Client: A histidine sits on a helix of my target, a TusA family sulfurtransferase, facing a nanobody. What does that site want from its binder?

Target: MNKESETIPDKTIDCIGLFCPIPIFNTTEAINTIEIGEVLEVLTDDPASTHDIPRWAKRTGHKFLKFEDLGDNYRFLIERTK

Starting nanobody: EVKLVESGGGLVQPGGSLRLSCAASGSLSSFNLVGWYRQTPGKQRDLVADISSGGYTDYGDSVKGRFTISRDNTKNTVYLQMNSLKPEDTAVYYCYGWGTGGRDYWGQGTQVTVSS

Predicted starting complex, target first:
Amino acid sequence: MNKESETIPDKTIDCIGLFCPIPIFNTTEAINTIEIGEVLEVLTDDPASTHDIPRWAKRTGHKFLKFEDLGDNYRFLIERTK
Amino acid sequence: EVKLVESGGGLVQPGGSLRLSCAASGSLSSFNLVGWYRQTPGKQRDLVADISSGGYTDYGDSVKGRFTISRDNTKNTVYLQMNSLKPEDTAVYYCYGWGTGGRDYWGQGTQVTVSS
């Protein structure tokens, strides 16, 4: 019951319908608008985001909490660490 | 803990082909990025190719058009098809995985040698 799917994000950005590189640009901007320890939710339907967002999280060191393929779109949860 | 095991390396002539396999002991779906890096002596490991959980692929500039990454979720295996091999492709090839929790997973490496 208390799984990562129950994490309530502190901010959500909707990148559905946007193409590379806009979803990763918006993600980078949005992570700086929340506090360290808070969680950003990103929604996207561009397959490039399934590569770009994980690579960005890996490079920056933000915590990559969750990825879901929802069929019509993708959902990411990222915790700001710095 | 997931382990990654490479196979398919060996000696091949220039212009030849090899297919590398990387078998995961757990589910490949535990990785958001999975693929291949290579290393020559005295140099850092360089990205060869990776494939995302959504199927998006990326390639190092020197291998674009010659190498193809793919995965087979039913066999829990990632493949690297290497065509038109050059002596410059000689390296140890490492399977690599990354995902939730941010931990790097590395295979033990398989030697590929391209020589006349």

Consultant: That is His51. The nanobody's CDR1 and CDR2 loops gather around it, while CDR3 reaches target Lys58 and Phe64. Numbering is sequential along each chain. All structures and outcomes here are a model's predictions, plausible but unconfirmed by measurement. Each trial alters the binder and is compared with the parent, the best design so far.

Client: Does Ser53 to Arg with Asp104 to Glu reduce affinity?

Consultant: Yes, predicted affinity falls sharply. Ser53 only grazes target Thr50 and Phe67, and Asp104 grazes target Lys58. The variant cannot be placed reliably, so no new contacts explain the loss.

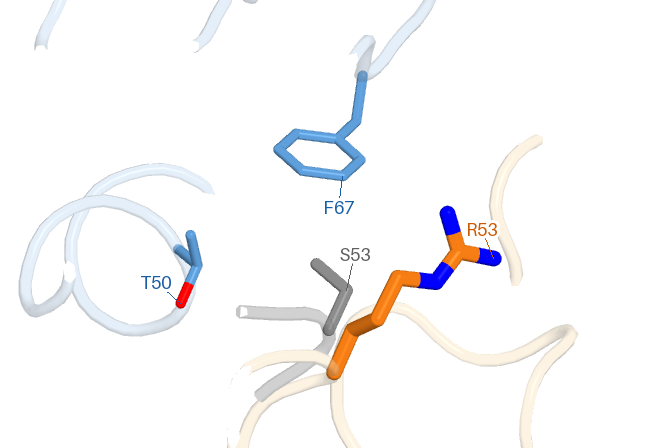
Ser53 to Arg near target Thr50 and Phe67, with the old side chain gray, the new one orange and target residues blue. In every panel, a dashed line is a polar contact in that particular model; the text counts only contacts that most of the models share.

Client: Asn32 to Ala, Gly54 to Lys and Trp98 to Ile would impair recognition. True?

Consultant: Not true; recognition is predicted to improve, and this becomes the parent. Lys54 trades glycine's backbone hydrogen bond to target Thr50 for packing there and a salt bridge to target Asp69. Ala32 and Ile98 still cover target Pro54 and Phe64, though Ile98 gives up Ala57 and Lys58. Binder Tyr37 now meets that lysine, while binder Tyr96 and Gly101 lose their hydrogen bonds to Lys58 and Phe64, respectively. The new charge pair may help, but no substitution is isolated.

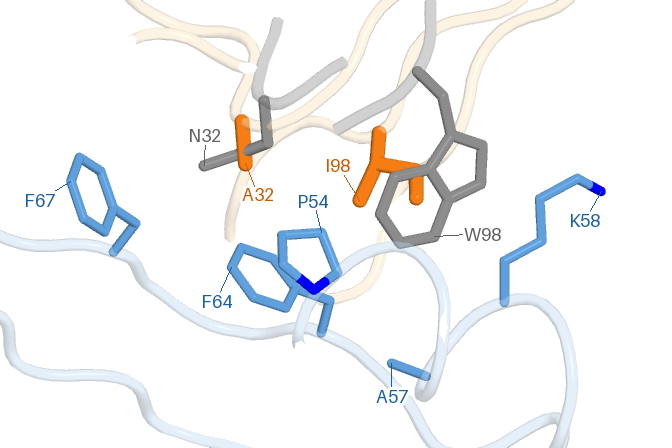
Trp98 to Ile and Asn32 to Ala, with target Pro54, Lys58 and Phe64.

Client: After Ala32 to Pro and Gly99 to Ile, does binding go down?

Consultant: Yes, modelled binding goes down. Pro32 keeps target Pro54 and Phe64 and adds Phe67, position 99 still only brushes Phe64, and binder Thr100 gains target Lys66. The contacts don't explain the drop; perhaps both loops resist stiffening.

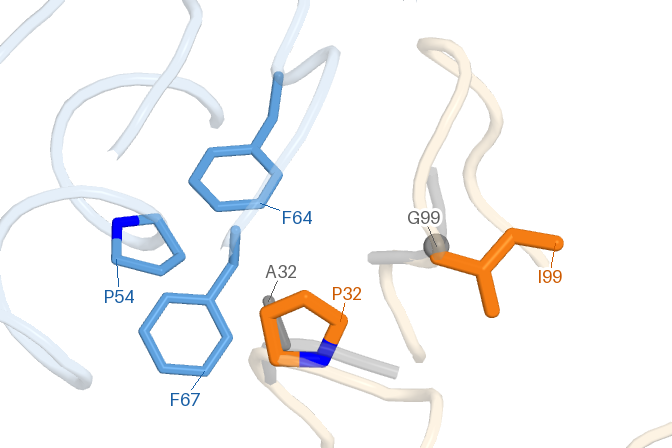
Ala32 to Pro and Gly99 to Ile, with target Pro54, Phe64 and Phe67.

Client: After Ser52 to Gly, Ser53 to Pro and Tyr56 to Arg, how well does it bind?

Consultant: Less well than the parent, by prediction. Gly52 lacks serine's hydroxyl and loses the hydrogen bond to target Thr50, along with close contact to Thr50 and His51. That may outweigh Pro53 settling against target Thr50 and Phe67. Arg56 stays on target Pro47 and Ala48, but brings charge to a nonpolar patch.

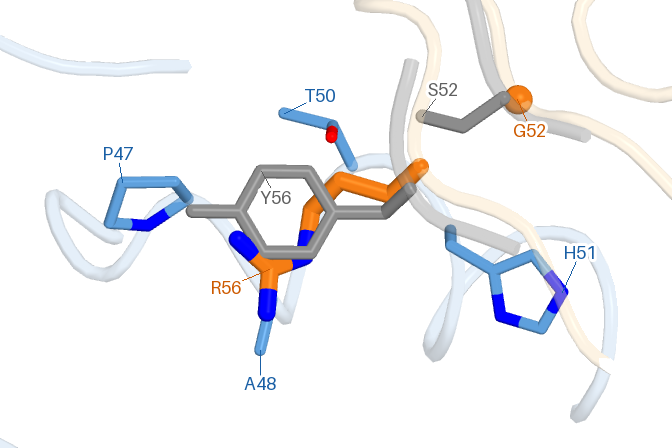
Tyr56 to Arg and Ser52 to Gly, with target Pro47, Ala48, Thr50 and His51.

Client: Does Tyr56 to Phe with Gly102 to Tyr reduce affinity?

Consultant: Yes, computed affinity decreases greatly. Phe56 retains target Pro47 and Ala48. Tyr102 leans on target Leu65 but loses glycine's backbone hydrogen bond with Phe64 in the target's strand. Either that bond or the missing hydroxyl at 56 could matter.

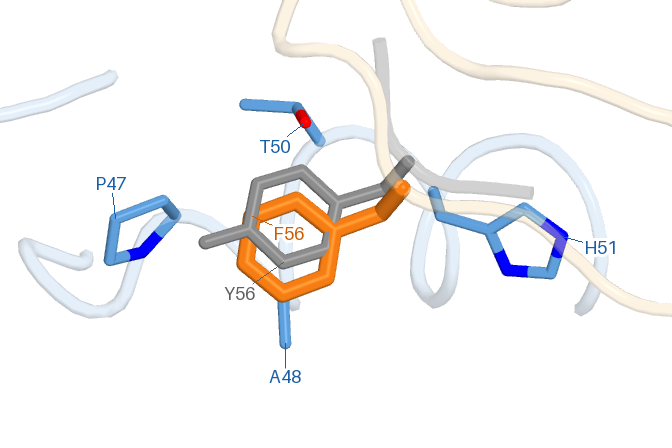
Tyr56 to Phe, with target Pro47 and Ala48.

Client: Asp58 to Ile, Tyr96 to Glu and Thr100 to Ala would impair recognition. True?

Consultant: True, predicted recognition is badly impaired. Ile58 still touches target His51 but cannot keep aspartate's salt bridge to Arg55. Glu96 leaves target Lys58 to pair with that arginine, binder Tyr37 shifts likewise, and binder Ile98 loses target Pro54. Position 100 stays marginal. A replacement bridge apparently cannot make up for the rearrangement.

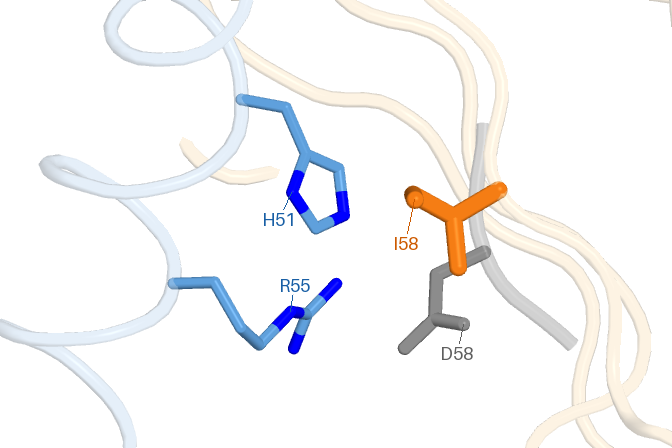
Asp58 to Ile, with target His51 and Arg55.

Client: With Tyr96 to Asp and Ile98 to Asp, is binding going down?

Consultant: No, it is expected to stay level, and the parent stays. Both aspartates form salt bridges with target Lys58, where Tyr96 rested, and Asp98 keeps target Pro54 and Phe64. However, binder Ala32 loses Phe64 and binder Asp58 loses target His51. Those losses, plus the cost of stripping water from charges, may cancel the gain.

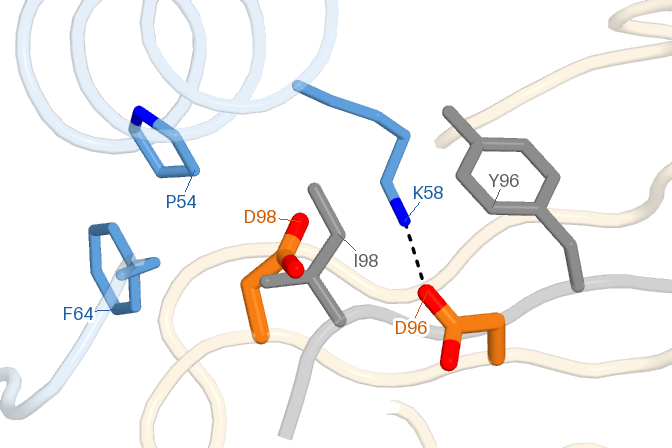
Ile98 to Asp and Tyr96 to Asp, with target Pro54, Lys58 and Phe64.

Client: After Tyr56 to Asn and Gly102 to Val, how well does it bind?

Consultant: Far less well, the model predicts, and no dependable complex emerges. The parent's ring against target Pro47 and Ala48 is removed, and branched valine may disturb the backbone bond from 102 to target Phe64.

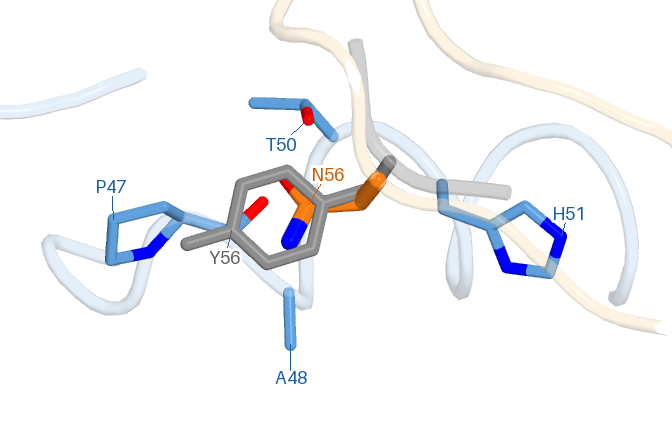
Tyr56 to Asn, with target Pro47 and Ala48.

Client: Does Ile98 to Leu with Thr100 to Ile reduce affinity?

Consultant: Yes, predicted affinity decreases. Leu98 meets the same target Pro54 and Phe64, and position 100 remains at the fringe, near target Leu65. The contacts offer no clear cause.

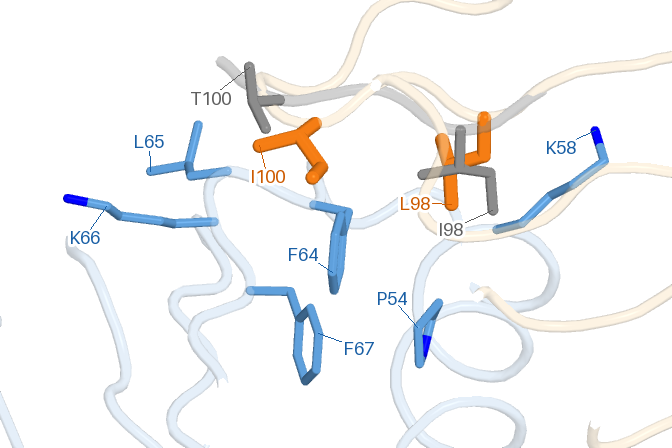
Ile98 to Leu and Thr100 to Ile, with target Pro54, Phe64, Leu65 and Phe67.

Client: Leu33 to Val and Tyr96 to Ile would impair recognition. True?

Consultant: True, and the predicted loss is large. Leu33 spans target His51, Pro54 and Arg55, whereas the shorter valine reaches only Pro54. Ile96 nearly lets go of target Lys58, although binder Asp104 gains a salt bridge there. Reach seems to matter along this helix.

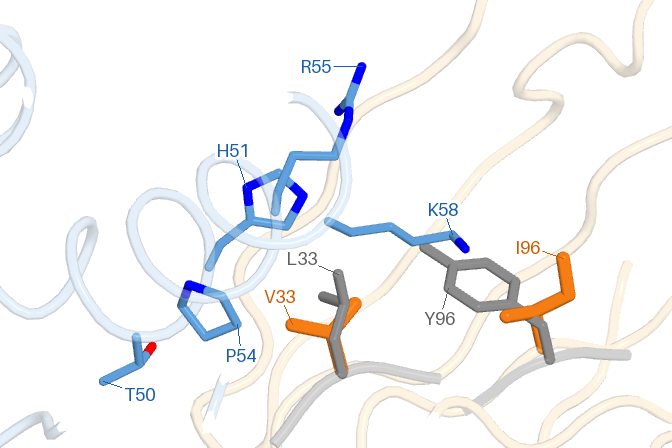
Leu33 to Val and Tyr96 to Ile, with target His51, Pro54, Arg55 and Lys58.

Client: After Ala32 to Val and Asp50 to Ser, does binding drop?

Consultant: No, modelled binding stays level, and neither is kept. Val32 adds target Phe67 to Pro54 and Phe64. Ser50 preserves the hydrogen bond to target His51 but loses the Arg55 salt bridge, and binder Leu33 slips off target Pro54 and Arg55. Gains and losses may balance.

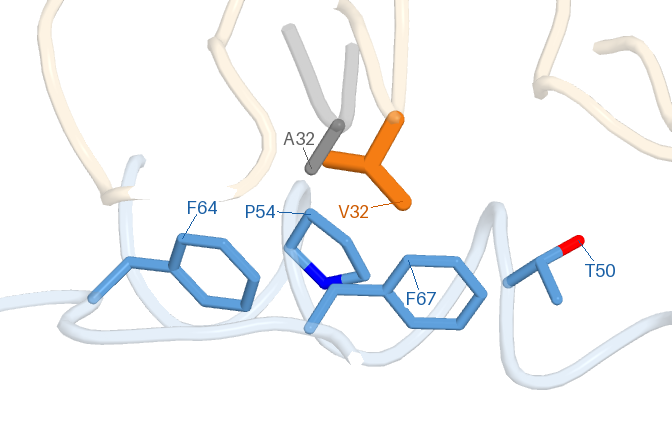
Ala32 to Val, with target Pro54, Phe64 and Phe67.

Client: After Gly99 to Ser and Gly101 to Ala, how well does it bind?

Consultant: Better than before, by prediction, so both enter the parent. Position 99 still skims target Phe64, and Ala101 actually loses a backbone hydrogen bond to target Leu65. Contacts don't explain the gain, but replacing flexible glycines may steady CDR3.

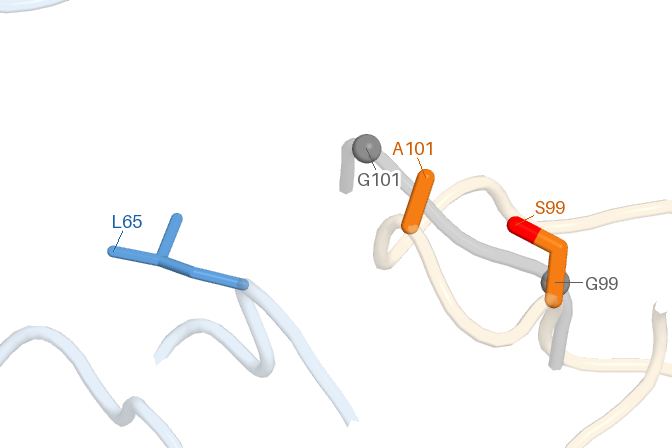
Gly101 to Ala and Gly99 to Ser near target Leu65, with the old binder laid onto the new pose.

Client: Do Ala32 to Ile, Ile98 to Val and Gly102 to Gln reduce affinity?

Consultant: Yes, expected affinity drops steeply, with no trustworthy binding arrangement. In the parent, Ala32 and Ile98 both lie against target Phe64, with Gly102 just beside it. Enlarging one and shortening the other might spoil that fit, though Gln102 could also contribute.

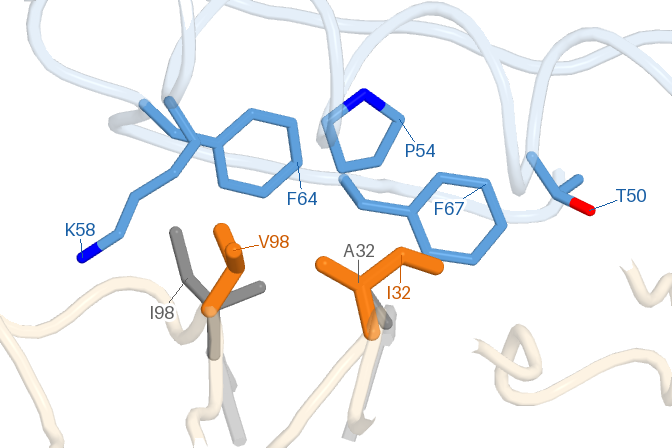
Ala32 to Ile and Ile98 to Val, with target Pro54, Phe64 and Phe67.

Client: Ser52 to Asp, Tyr56 to Phe and Ser99 to Ala would impair recognition. True?

Consultant: True, computed recognition suffers greatly. Asp52 keeps serine's contacts and adds a hydrogen bond to the backbone of target His51. But Phe56 loses target Ala48, binder Tyr37 loses target Lys58, and binder Lys54 loses target Tyr74. Position 99 stays peripheral. The extra bond may come at the price of looser packing.

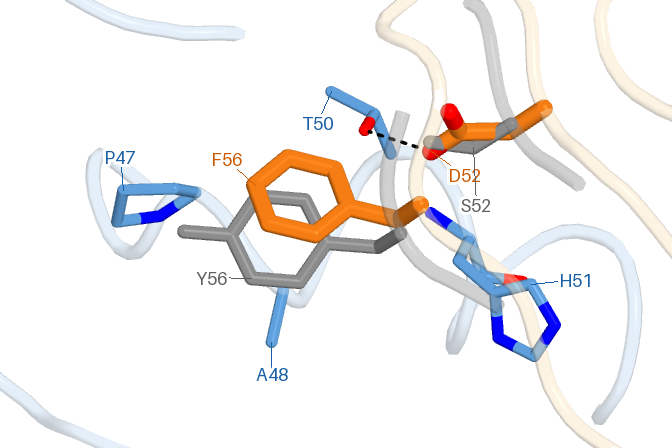
Ser52 to Asp and Tyr56 to Phe, with target Pro47, Ala48, Thr50 and His51.

Client: With Ser53 to Ile and Thr57 to Met, does binding go down?

Consultant: No, predicted binding goes up, making this the parent. Ile53 rests against target Phe67, which serine hardly reaches, while binder Ala32 gives up that ring. Position 57 remains at the edge of target His51. A hydrocarbon side chain suits an aromatic surface, though the credit cannot be separated from Met57.

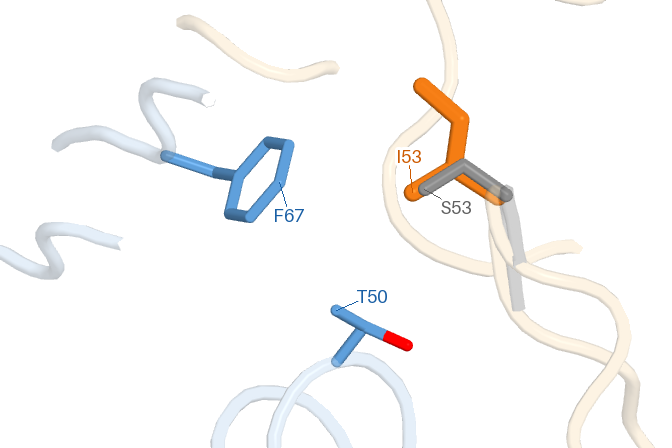
Ser53 to Ile, with target Thr50 and Phe67.

Client: After Asp58 to Ala and Thr100 to Ser, how well does it bind?

Consultant: Less well, the model suggests. Ser100 preserves threonine's packing and backbone hydrogen bond with target Phe67. Ala58 keeps target His51 but loses Arg55, so the broken salt bridge is the likelier cause.

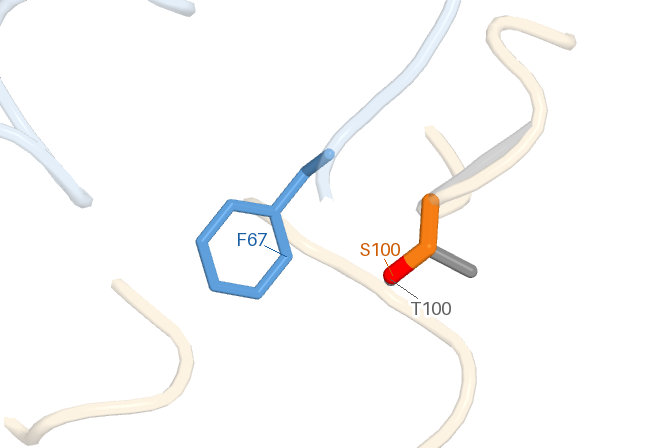
Thr100 to Ser, with target Phe67.

Client: Does Tyr56 to Leu with Tyr96 to Phe reduce affinity?

Consultant: Yes, modelled affinity decreases. Leu56 keeps target Pro47 and Ala48, and Phe96 keeps target Lys58, which binder Ile98 now also touches. The contacts leave this unexplained, although both hydroxyls and one ring are gone.

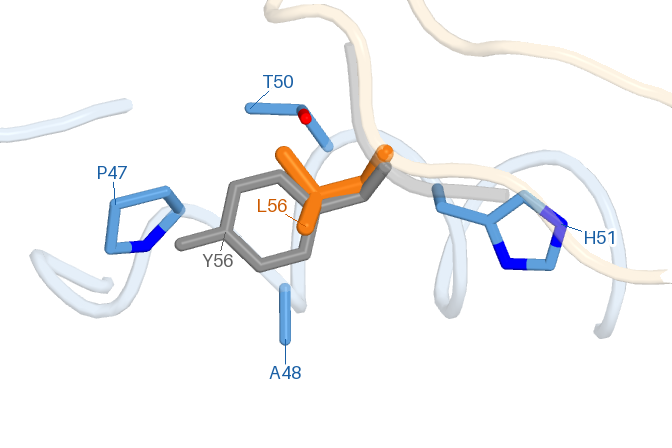
Tyr56 to Leu, with target Pro47 and Ala48.

Client: Lys54 to Leu, Tyr56 to Gly and Gly102 to Ala would impair recognition. True?

Consultant: True, predicted recognition is severely impaired, and the binder's placement becomes uncertain. Leucine cannot reproduce the salt bridge to target Asp69, and glycine has no side chain to cover target Pro47 and Ala48. Gly102 makes only glancing contact in the parent, but its flexibility could matter.

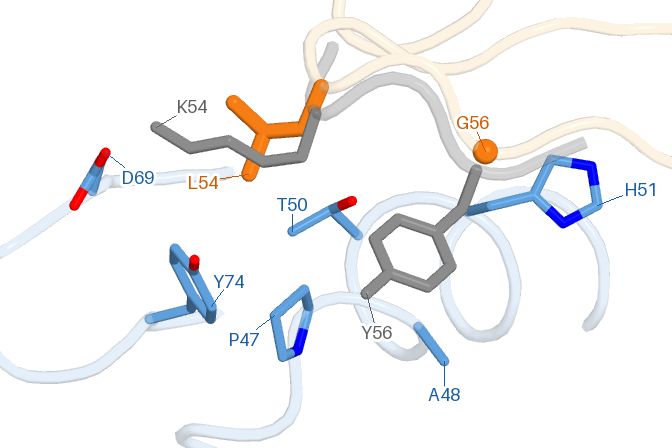
Lys54 to Leu and Tyr56 to Gly, with target Pro47, Ala48, Asp69 and Tyr74.

Client: After Asp50 to His and Asp58 to Tyr, does binding fall?

Consultant: Yes, computed binding falls a long way, leaving no credible complex. Both parent aspartates touch target His51 and pair with Arg55. Larger residues without negative charge would forfeit that attraction and might crowd the histidine.

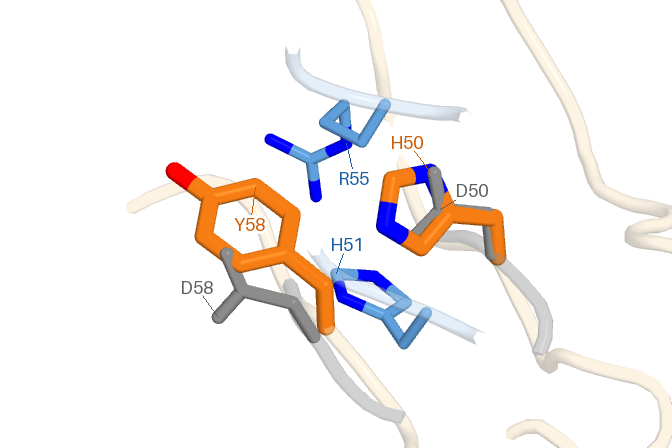
Asp58 to Tyr and Asp50 to His near target His51 and Arg55, with the variant laid onto the parent's pose.

Client: Which design is best overall?

Consultant: The one carrying Asn32 to Ala, Ser53 to Ile, Gly54 to Lys, Thr57 to Met, Trp98 to Ile, Gly99 to Ser and Gly101 to Ala. It is predicted to bind far better than the start, with a confidently modelled interface.

Final nanobody: EVKLVESGGGLVQPGGSLRLSCAASGSLSSFALVGWYRQTPGKQRDLVADISIKGYMDYGDSVKGRFTISRDNTKNTVYLQMNSLKPEDTAVYYCYGISTAGRDYWGQGTQVTVSS

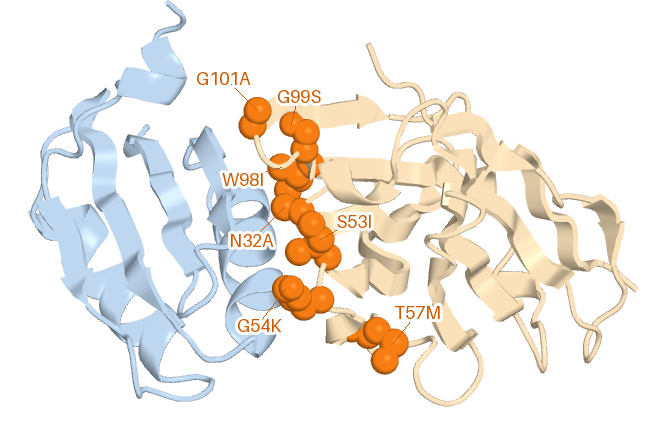
The final complex, with the target pale blue, the binder pale orange and side chains that differ from the start as orange spheres.

Client: So what does this target want?

Consultant: The predictions favor matched charges around a nonpolar center. On the target's helix, that means acidic binder Asp50 and Asp58 facing His51 and Arg55, a leucine's reach at binder 33, and a small hydrogen-bonding serine at 52 for target Thr50. They favor tyrosine at 56 over target Pro47 and Ala48, and binder Tyr37, Tyr96 and Trp106 surround target Lys58, although aspartates at 96 and 98 fare about as well.

Toward the strands, they favor binder Lys54 opposite target Asp69, Ala32 and Ile98 against target Phe64, and Ile53 against target Phe67, whose backbone pairs with binder Thr100. Ser99 with Ala101 suits the CDR3 loop.

They disfavor designs that remove the acid at binder 58, shorten Leu33, or replace Tyr56 or Gly102, and an extra contact is no guarantee of improvement. Every trial combines substitutions, so each single-position preference remains an inference.